Engineer: An arginine wedged between two aspartates marks a loop at the binding site of our target, a bacterial SMI1/KNR4 family protein.

The target sequence is: MEPSKIDPAWPNALRWFLSQGLTRFTPWHFLSDASDFAFASRAFQREDVSGDEVFVFARRQDRDDFAGLLIVDGRITDRVVYFHPVFADSSQPSPRTWNIVCDVYEDVFEFVKARVIEDMKECALDEDAADL

The starting design, a helical minibinder of 83 residues, is: SNAEIEAEVKAIYRSIAPKLTPEERELAREVKLRFKRALRGHPGQLFVFRRIEDFILSAGRGNPEAFAPLLRIARAKIRELEQ

The predicted pose of the binder on its target:
């Protein structure tokens, strides 16, 4: 990510990956711009039973899975929320009747270690690197 | 069969990828990955293939001819599931 676009208020773990350009982990991609995944942040707040806010920083390319940092009292925290929104018809109010959270991680390093690396390994079993 | 569809999508990707810009190739790769995931995990779920169709229409907007073969496959799968 361009250094001037990295907000110094973001957790250091996220900024660590972004500042080094460590953002392409097929099937997972991290944001290139702060607004890239704002639509998914809105989907979480609309759909999840909690009504919590997240700052989405990563998207899984092969399906609609996202990872966001939980926002508490207007501050982006280290806690990673991995979730799957359905993108329900926006013409109807969301009832927030179910939990769309798949898993939670203490920070971006743990998310990468426990989710991203495993998903990369799984993807690499039947995708050739030449096709990336 | 779903395995045949997956193989066809992969073959199309390999045929078009050298002719695409780096940005377009990234989008085409994403289409291929979405097809593979859908065909292996959610092969009977119409809304999953509708999402793939929508993604191709958006991602291929700047080069609709190159993405047209992938779009046709998504639409064929959608028609199959609608019967």

How do they meet?

Analyst: Every structure and binding outcome here is computed, and none is measured. The binder's second helix lies against that loop, around target Arg63, and against the target's acidic end, from Asp126 to Leu132. The first and third helices add contacts. Each round is compared with the parent, meaning the best design so far.

Engineer: The first round is R37Y. What does it do?

Analyst: Binder Arg37, on the second helix, rests against target Asp62 and Arg63, close to the positive charges of Arg60 and Arg63. The mutation is predicted to improve binding and is carried forward. Tyr37 keeps the same packing partners, although binder Glu26 loses a hydrogen bond to target Gln61. The gain probably comes from covering this patch without charge repulsion.

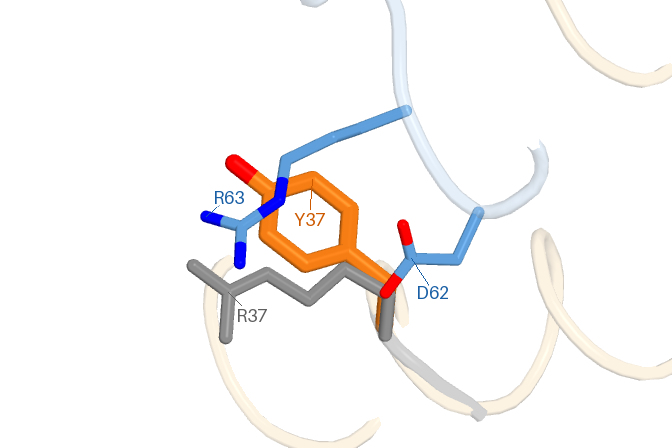
R37Y beside target Asp62 and Arg63, with the old side chain gray, the new one orange and target residues blue. Here and below, any dashes link polar atoms that lie close in one sampled model; the text counts only contacts that most of the models share.

Engineer: What about R29Q?

Analyst: Binder Arg29, on the same helix, touches target Leu132 and sits near the like charge of target Arg24. Computed binding stays about level, so the parent stands. Gln29 still touches Leu132, while binder Leu33 gains contact with target Gln61 and binder Arg51 loses target Phe87. Removing the charge here is apparently not enough to help.

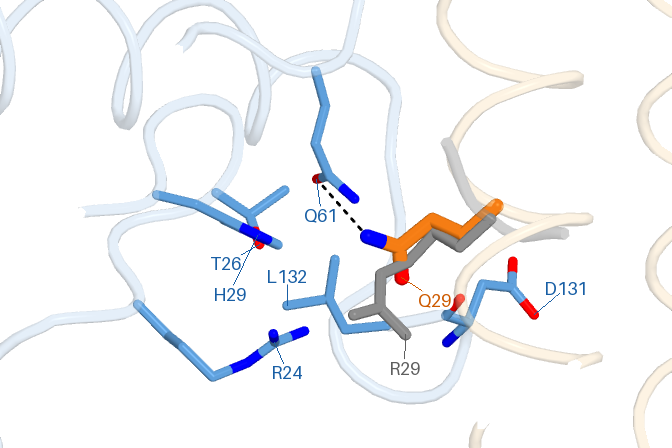
R29Q with target Arg24, Asp131 and Leu132 among the surrounding residues.

Engineer: And the neighboring mutation, E30F?

Analyst: Binder Glu30 forms a salt bridge with target Arg59 and lies against Gln61. Predicted affinity falls, and the parent keeps its glutamate. The variant cannot be placed reliably on the target, so its contacts are unknown. In this parent, the ring may fail to make up for the salt bridge.

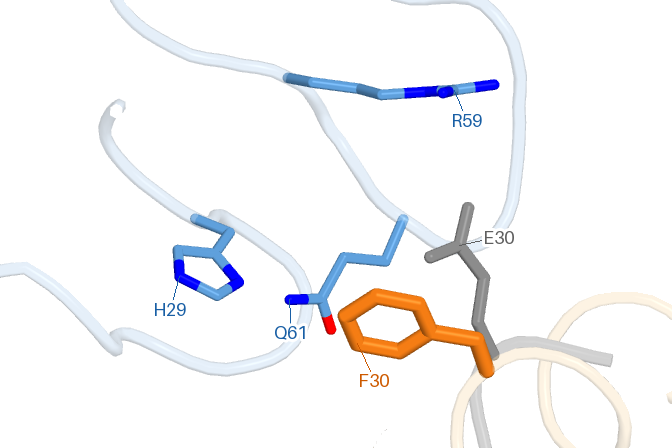
E30F near target His29, Arg59 and Gln61.

Engineer: How does R51L fare?

Analyst: From the third helix, binder Arg51 pairs with target Asp64 and touches Phe87. The variant is expected to be a much weaker binder and is dropped. No dependable bound arrangement emerges, but leucine cannot form a salt bridge, which suggests that the pairing with Asp64 matters.

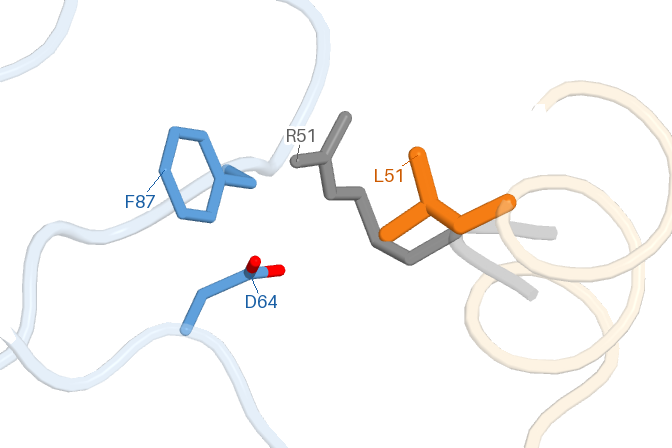
R51L beside target Asp64 and Phe87.

Engineer: What happens with E26H?

Analyst: Binder Glu26, on the second helix, makes a salt bridge with target Arg24, and both touches and hydrogen bonds to target His29. Computed binding goes down, so Glu26 stays. The new histidine still leans on His29 but makes neither polar interaction. Contact alone seems a poor substitute for a carboxylate facing these partners.

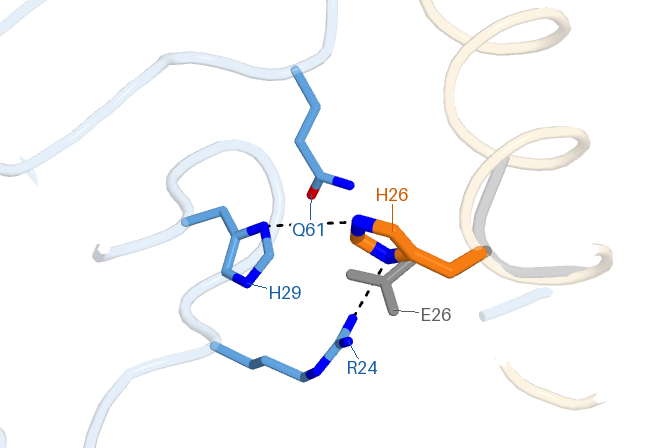
E26H with target Arg24, His29 and Gln61.

Engineer: What does R29F give?

Analyst: The parent still has Arg29 against target Leu132 and near Arg24. Predicted affinity rises sharply, and Phe29 joins Tyr37 in the parent. The ring lies against target Glu127, Asp131 and Leu132, while binder Lys36 gives up its packing against Glu127. Since glutamine also removes the charge and brings no gain, the likely benefit is the broad aromatic surface fitting against the target's tail.

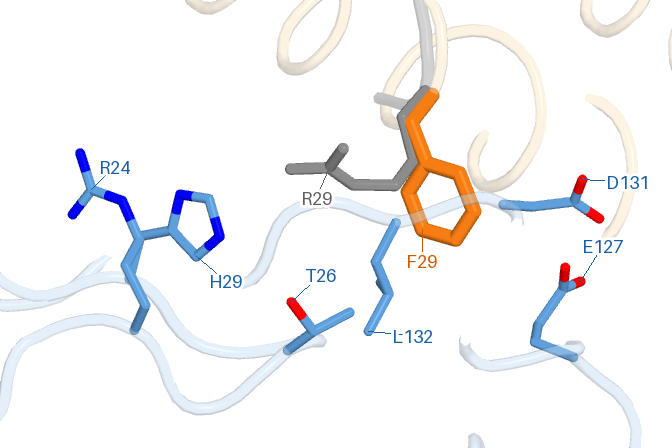
R29F among target residues including Arg24, Glu127, Asp131 and Leu132.

Engineer: The next round makes E30F on this parent. How does it come out?

Analyst: Binder Glu30 again starts out paired with target Arg59 and touching Gln61. This time the mutation is predicted to improve binding, and it is kept. Phe30 settles against target His29 and Gln61. Binder Leu33 now reaches target Cys123, and binder Arg34 touches target Arg63 and hydrogen bonds to its backbone, while binder Tyr37 leaves target Asp62. The two parents differ only at position 29, so Phe29 may seat the helix in a way that lets the adjacent ring contribute. The same mutation can have opposite effects in different backgrounds.

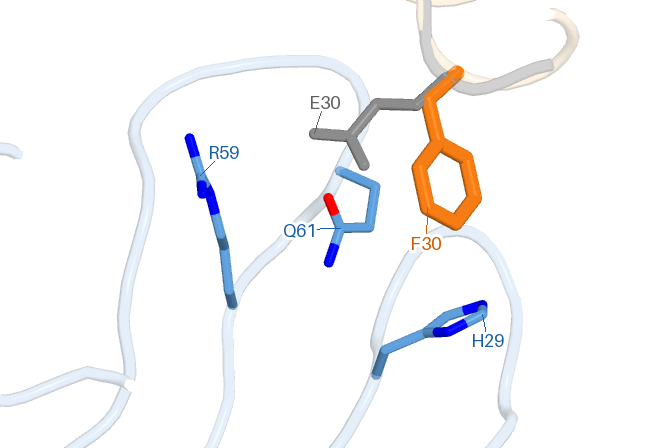
E30F with target His29, Arg59 and Gln61.

Engineer: And Y37R, restoring the original residue?

Analyst: Binder Tyr37 now touches only target Arg63. Computed binding drops steeply, so tyrosine stays. Arg37 contacts target Asp62 and Arg63 and even forms a salt bridge with Asp62, but it again brings positive charge near Arg60 and Arg63. Binder Lys36 gains a hydrogen bond to the backbone of target Asp126, and binder Leu33 loses target Cys123. Repulsion and poorer seating plausibly outweigh the added polar bonds.

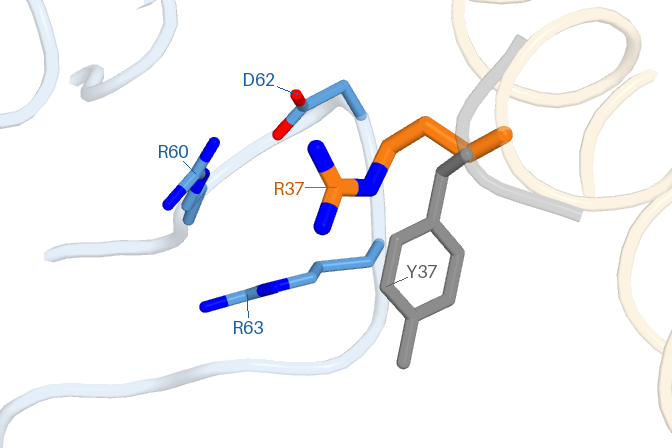
Y37R beside target Arg60, Asp62 and Arg63.

Engineer: What comes of S1G?

Analyst: Binder Ser1, at the tip of the chain, has no lasting contact with the target. Predicted affinity is essentially unchanged, and the parent stands. Glycine makes no contact either, which probably explains the indifference.

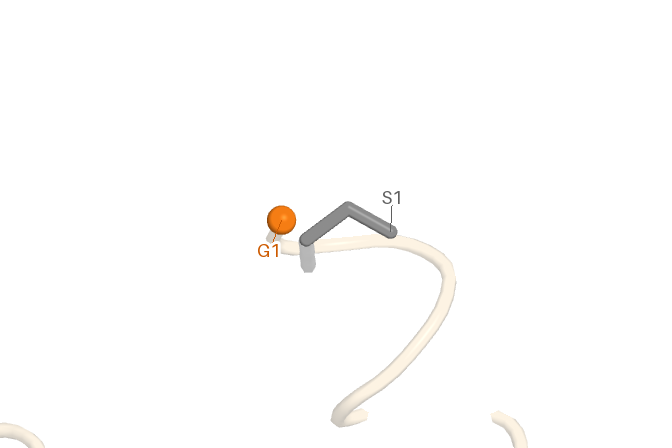
S1G, with no target residue close enough to draw.

Engineer: How about L33Y?

Analyst: Binder Leu33, on the second helix, nestles among target Asp62, Cys123 and Glu127, spanning the loop and the acidic end. The mutation is predicted to impair binding severely and is discarded. There is no trustworthy placement from which to read new contacts. Tyrosine may be too bulky or too polar for a space that suits leucine.

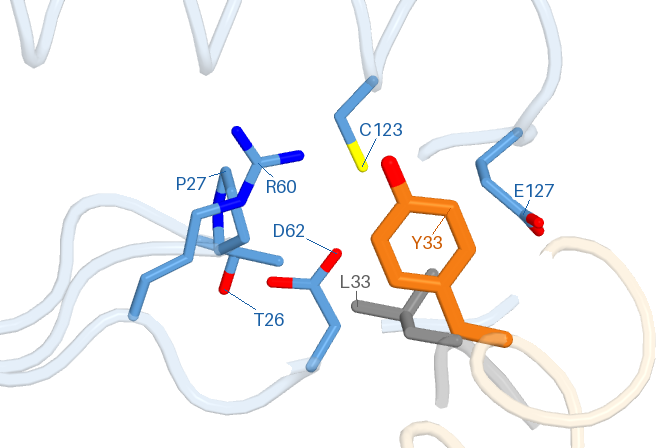
L33Y amid target residues including Asp62, Cys123 and Glu127.

Engineer: What is the result of the combination S1G/E23R/Q45D?

Analyst: None of the old binder residues steadily touches the target: Ser1 is at the tip, Glu23 on the second helix and Gln45 in a loop. The variant is expected to be a stronger binder, and all three mutations pass into the parent. The new residues also lack steady contacts, so the interface does not explain the gain. S1G alone is neutral, but no single mutation can be credited.

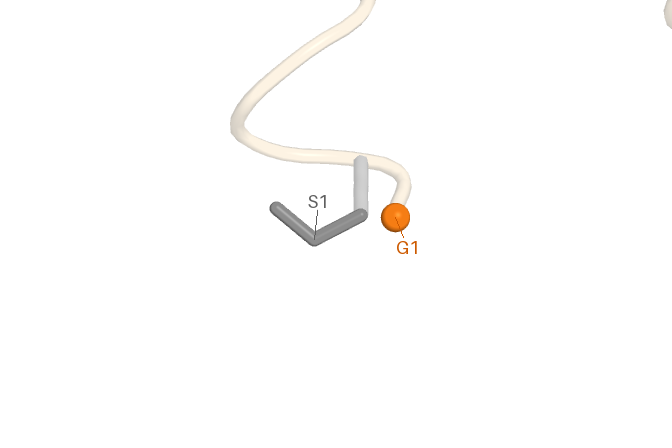
S1G from S1G/E23R/Q45D, with no target residue near enough to show.

Engineer: And L70F?

Analyst: Binder Leu70 sits on the fourth helix, off the interface. Computed binding hardly moves, and leucine is retained. Phe70 finds no target partner, so an added ring presumably offers little without a surface to cover.

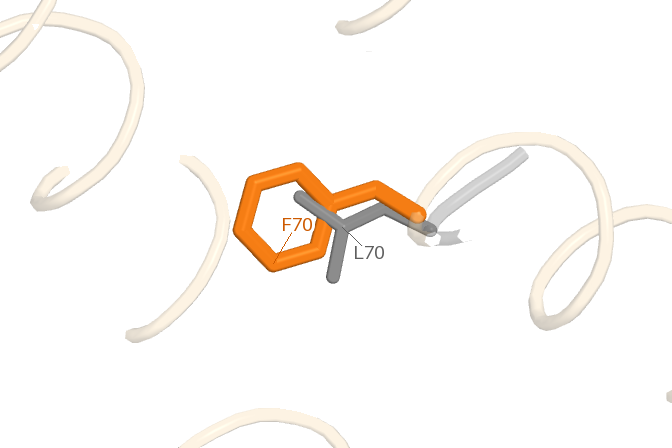
L70F, with no target residue in drawing range.

Engineer: What does S58E do?

Analyst: Binder Ser58, on the third helix, makes no consistent target contact. Predicted affinity holds about steady, leaving the parent as it is. Glu58 likewise engages nothing on the target, so its charge seems to go unused.

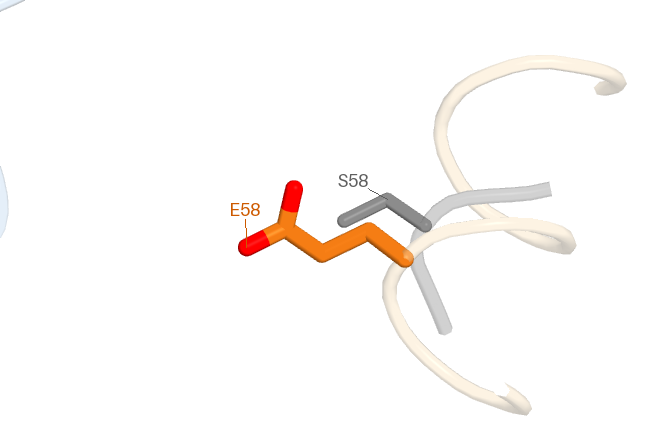
S58E, with no target residue close enough to appear.

Engineer: And the same substitution on the first helix, S15E?

Analyst: Binder Ser15 has no regular target partner, although its neighbors Tyr13 and Arg14 engage target Asp131. Binding is expected to be much the same, and the mutation is not kept. Glu15 makes no steady contact either. Adjacent helix residues point in different directions, which may be why.

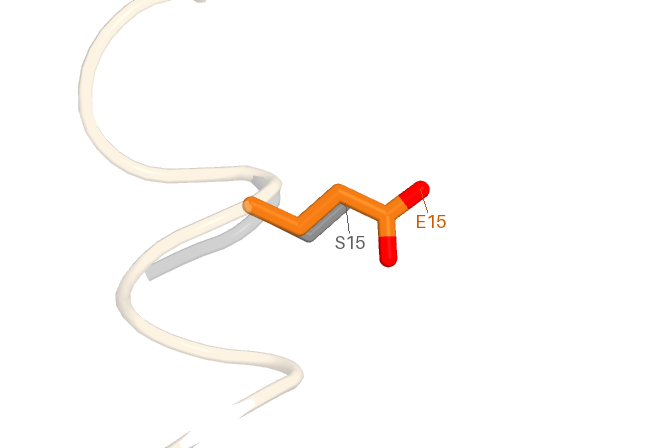
S15E, with no target residue near enough to draw.

Engineer: How does R25S/L33N/R51H fare?

Analyst: Binder Arg25, on the second helix, hydrogen bonds to the backbone of target Ala130 and Leu132. Binder Leu33 sits among target Asp62, Cys123 and Glu127. Binder Arg51 pairs with target Asp64 and touches Phe87, though it lies near the like charge of Arg59. Predicted affinity falls a long way, and the parent is retained. The variant has no reliable bound position. Shorter side chains at 25 and 51 could lose those polar bonds, and asparagine at 33 could spoil the packing, but their shares of the loss cannot be separated.

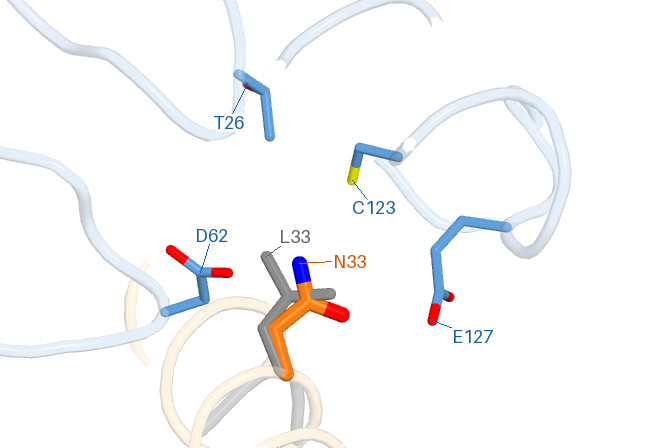
L33N from R25S/L33N/R51H, laid onto the parent's pose, with target Thr26, Asp62, Cys123 and Glu127.

Engineer: What about F47A?

Analyst: Binder Phe47, on the third helix, leans on target Val86. Computed binding is about the same, so the parent keeps phenylalanine. Ala47 no longer holds any target contact, which suggests that this packing contributes little.

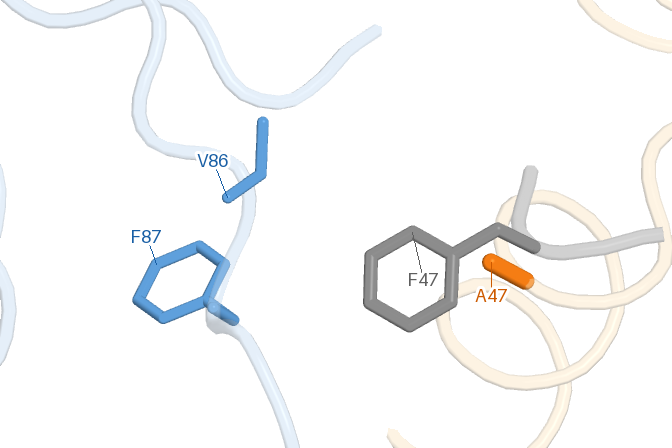
F47A beside target Val86 and Phe87.

Engineer: And N2S?

Analyst: Binder Asn2 begins the first helix and has no stable contact with the target. The mutation is predicted to leave binding much as it is, and is not adopted. Ser2 has no partner either. Binder Glu6 comes near the like charge of target Asp126, apparently at little cost.

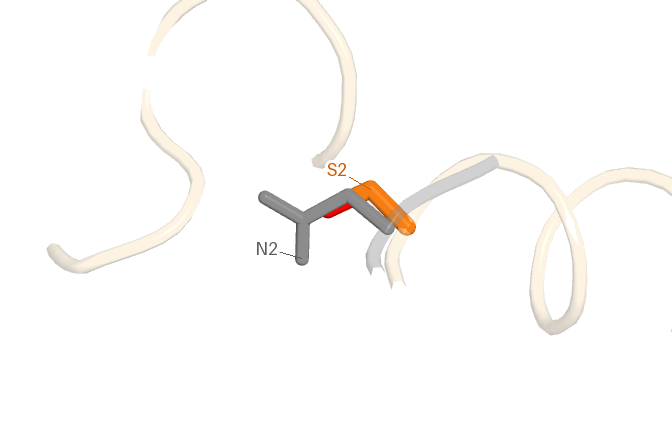
N2S, with no target residue close enough to show.

Engineer: Which design comes out best overall?

Analyst: The one carrying S1G/E23R/R29F/E30F/R37Y/Q45D. It is expected to be a far stronger binder than the start, and its interface is modelled with confidence.

Its sequence is: GNAEIEAEVKAIYRSIAPKLTPRERELAFFVKLRFKYALRGHPGDLFVFRRIEDFILSAGRGNPEAFAPLLRIARAKIRELEQ

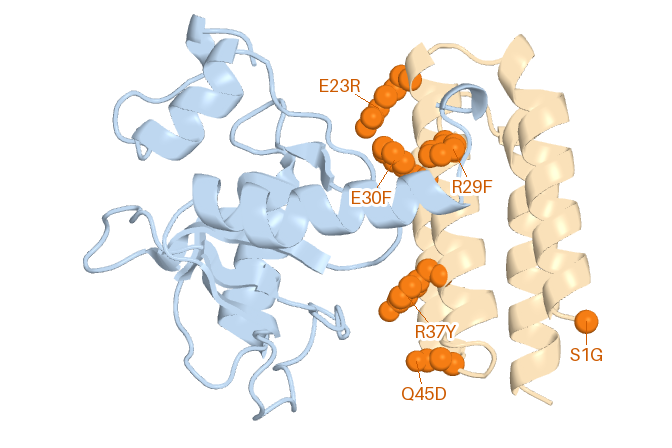
The whole final complex, with the target pale blue, the binder pale orange and side chains that differ from the start as orange spheres.

Engineer: So what does this target want from a binder?

Analyst: The predictions favor a second helix with uncharged packing residues framed by polar partners. Binder Phe29 covers the target's tail, Tyr37 lies against target Arg63, and Phe30 meets target His29 and Gln61, though it helps only with Phe29 present. Between them, binder position 33 favors leucine, a nonpolar side chain of moderate size.

Around that center, they favor an acid at binder position 26 facing target Arg24, and arginine at 51 facing target Asp64. The model also has binder Arg34 gripping the target loop, binder Lys32, Lys36 and Arg40 meeting the target's Asp126 and Glu127 patch, and binder Tyr13, Arg14 and Arg25 holding the tail, although no round isolates these residues.

The predictions argue against arginine at binder positions 29 and 37, where target arginines lie close, against tyrosine at 33, and against giving up the salt bridges at 26 and 51.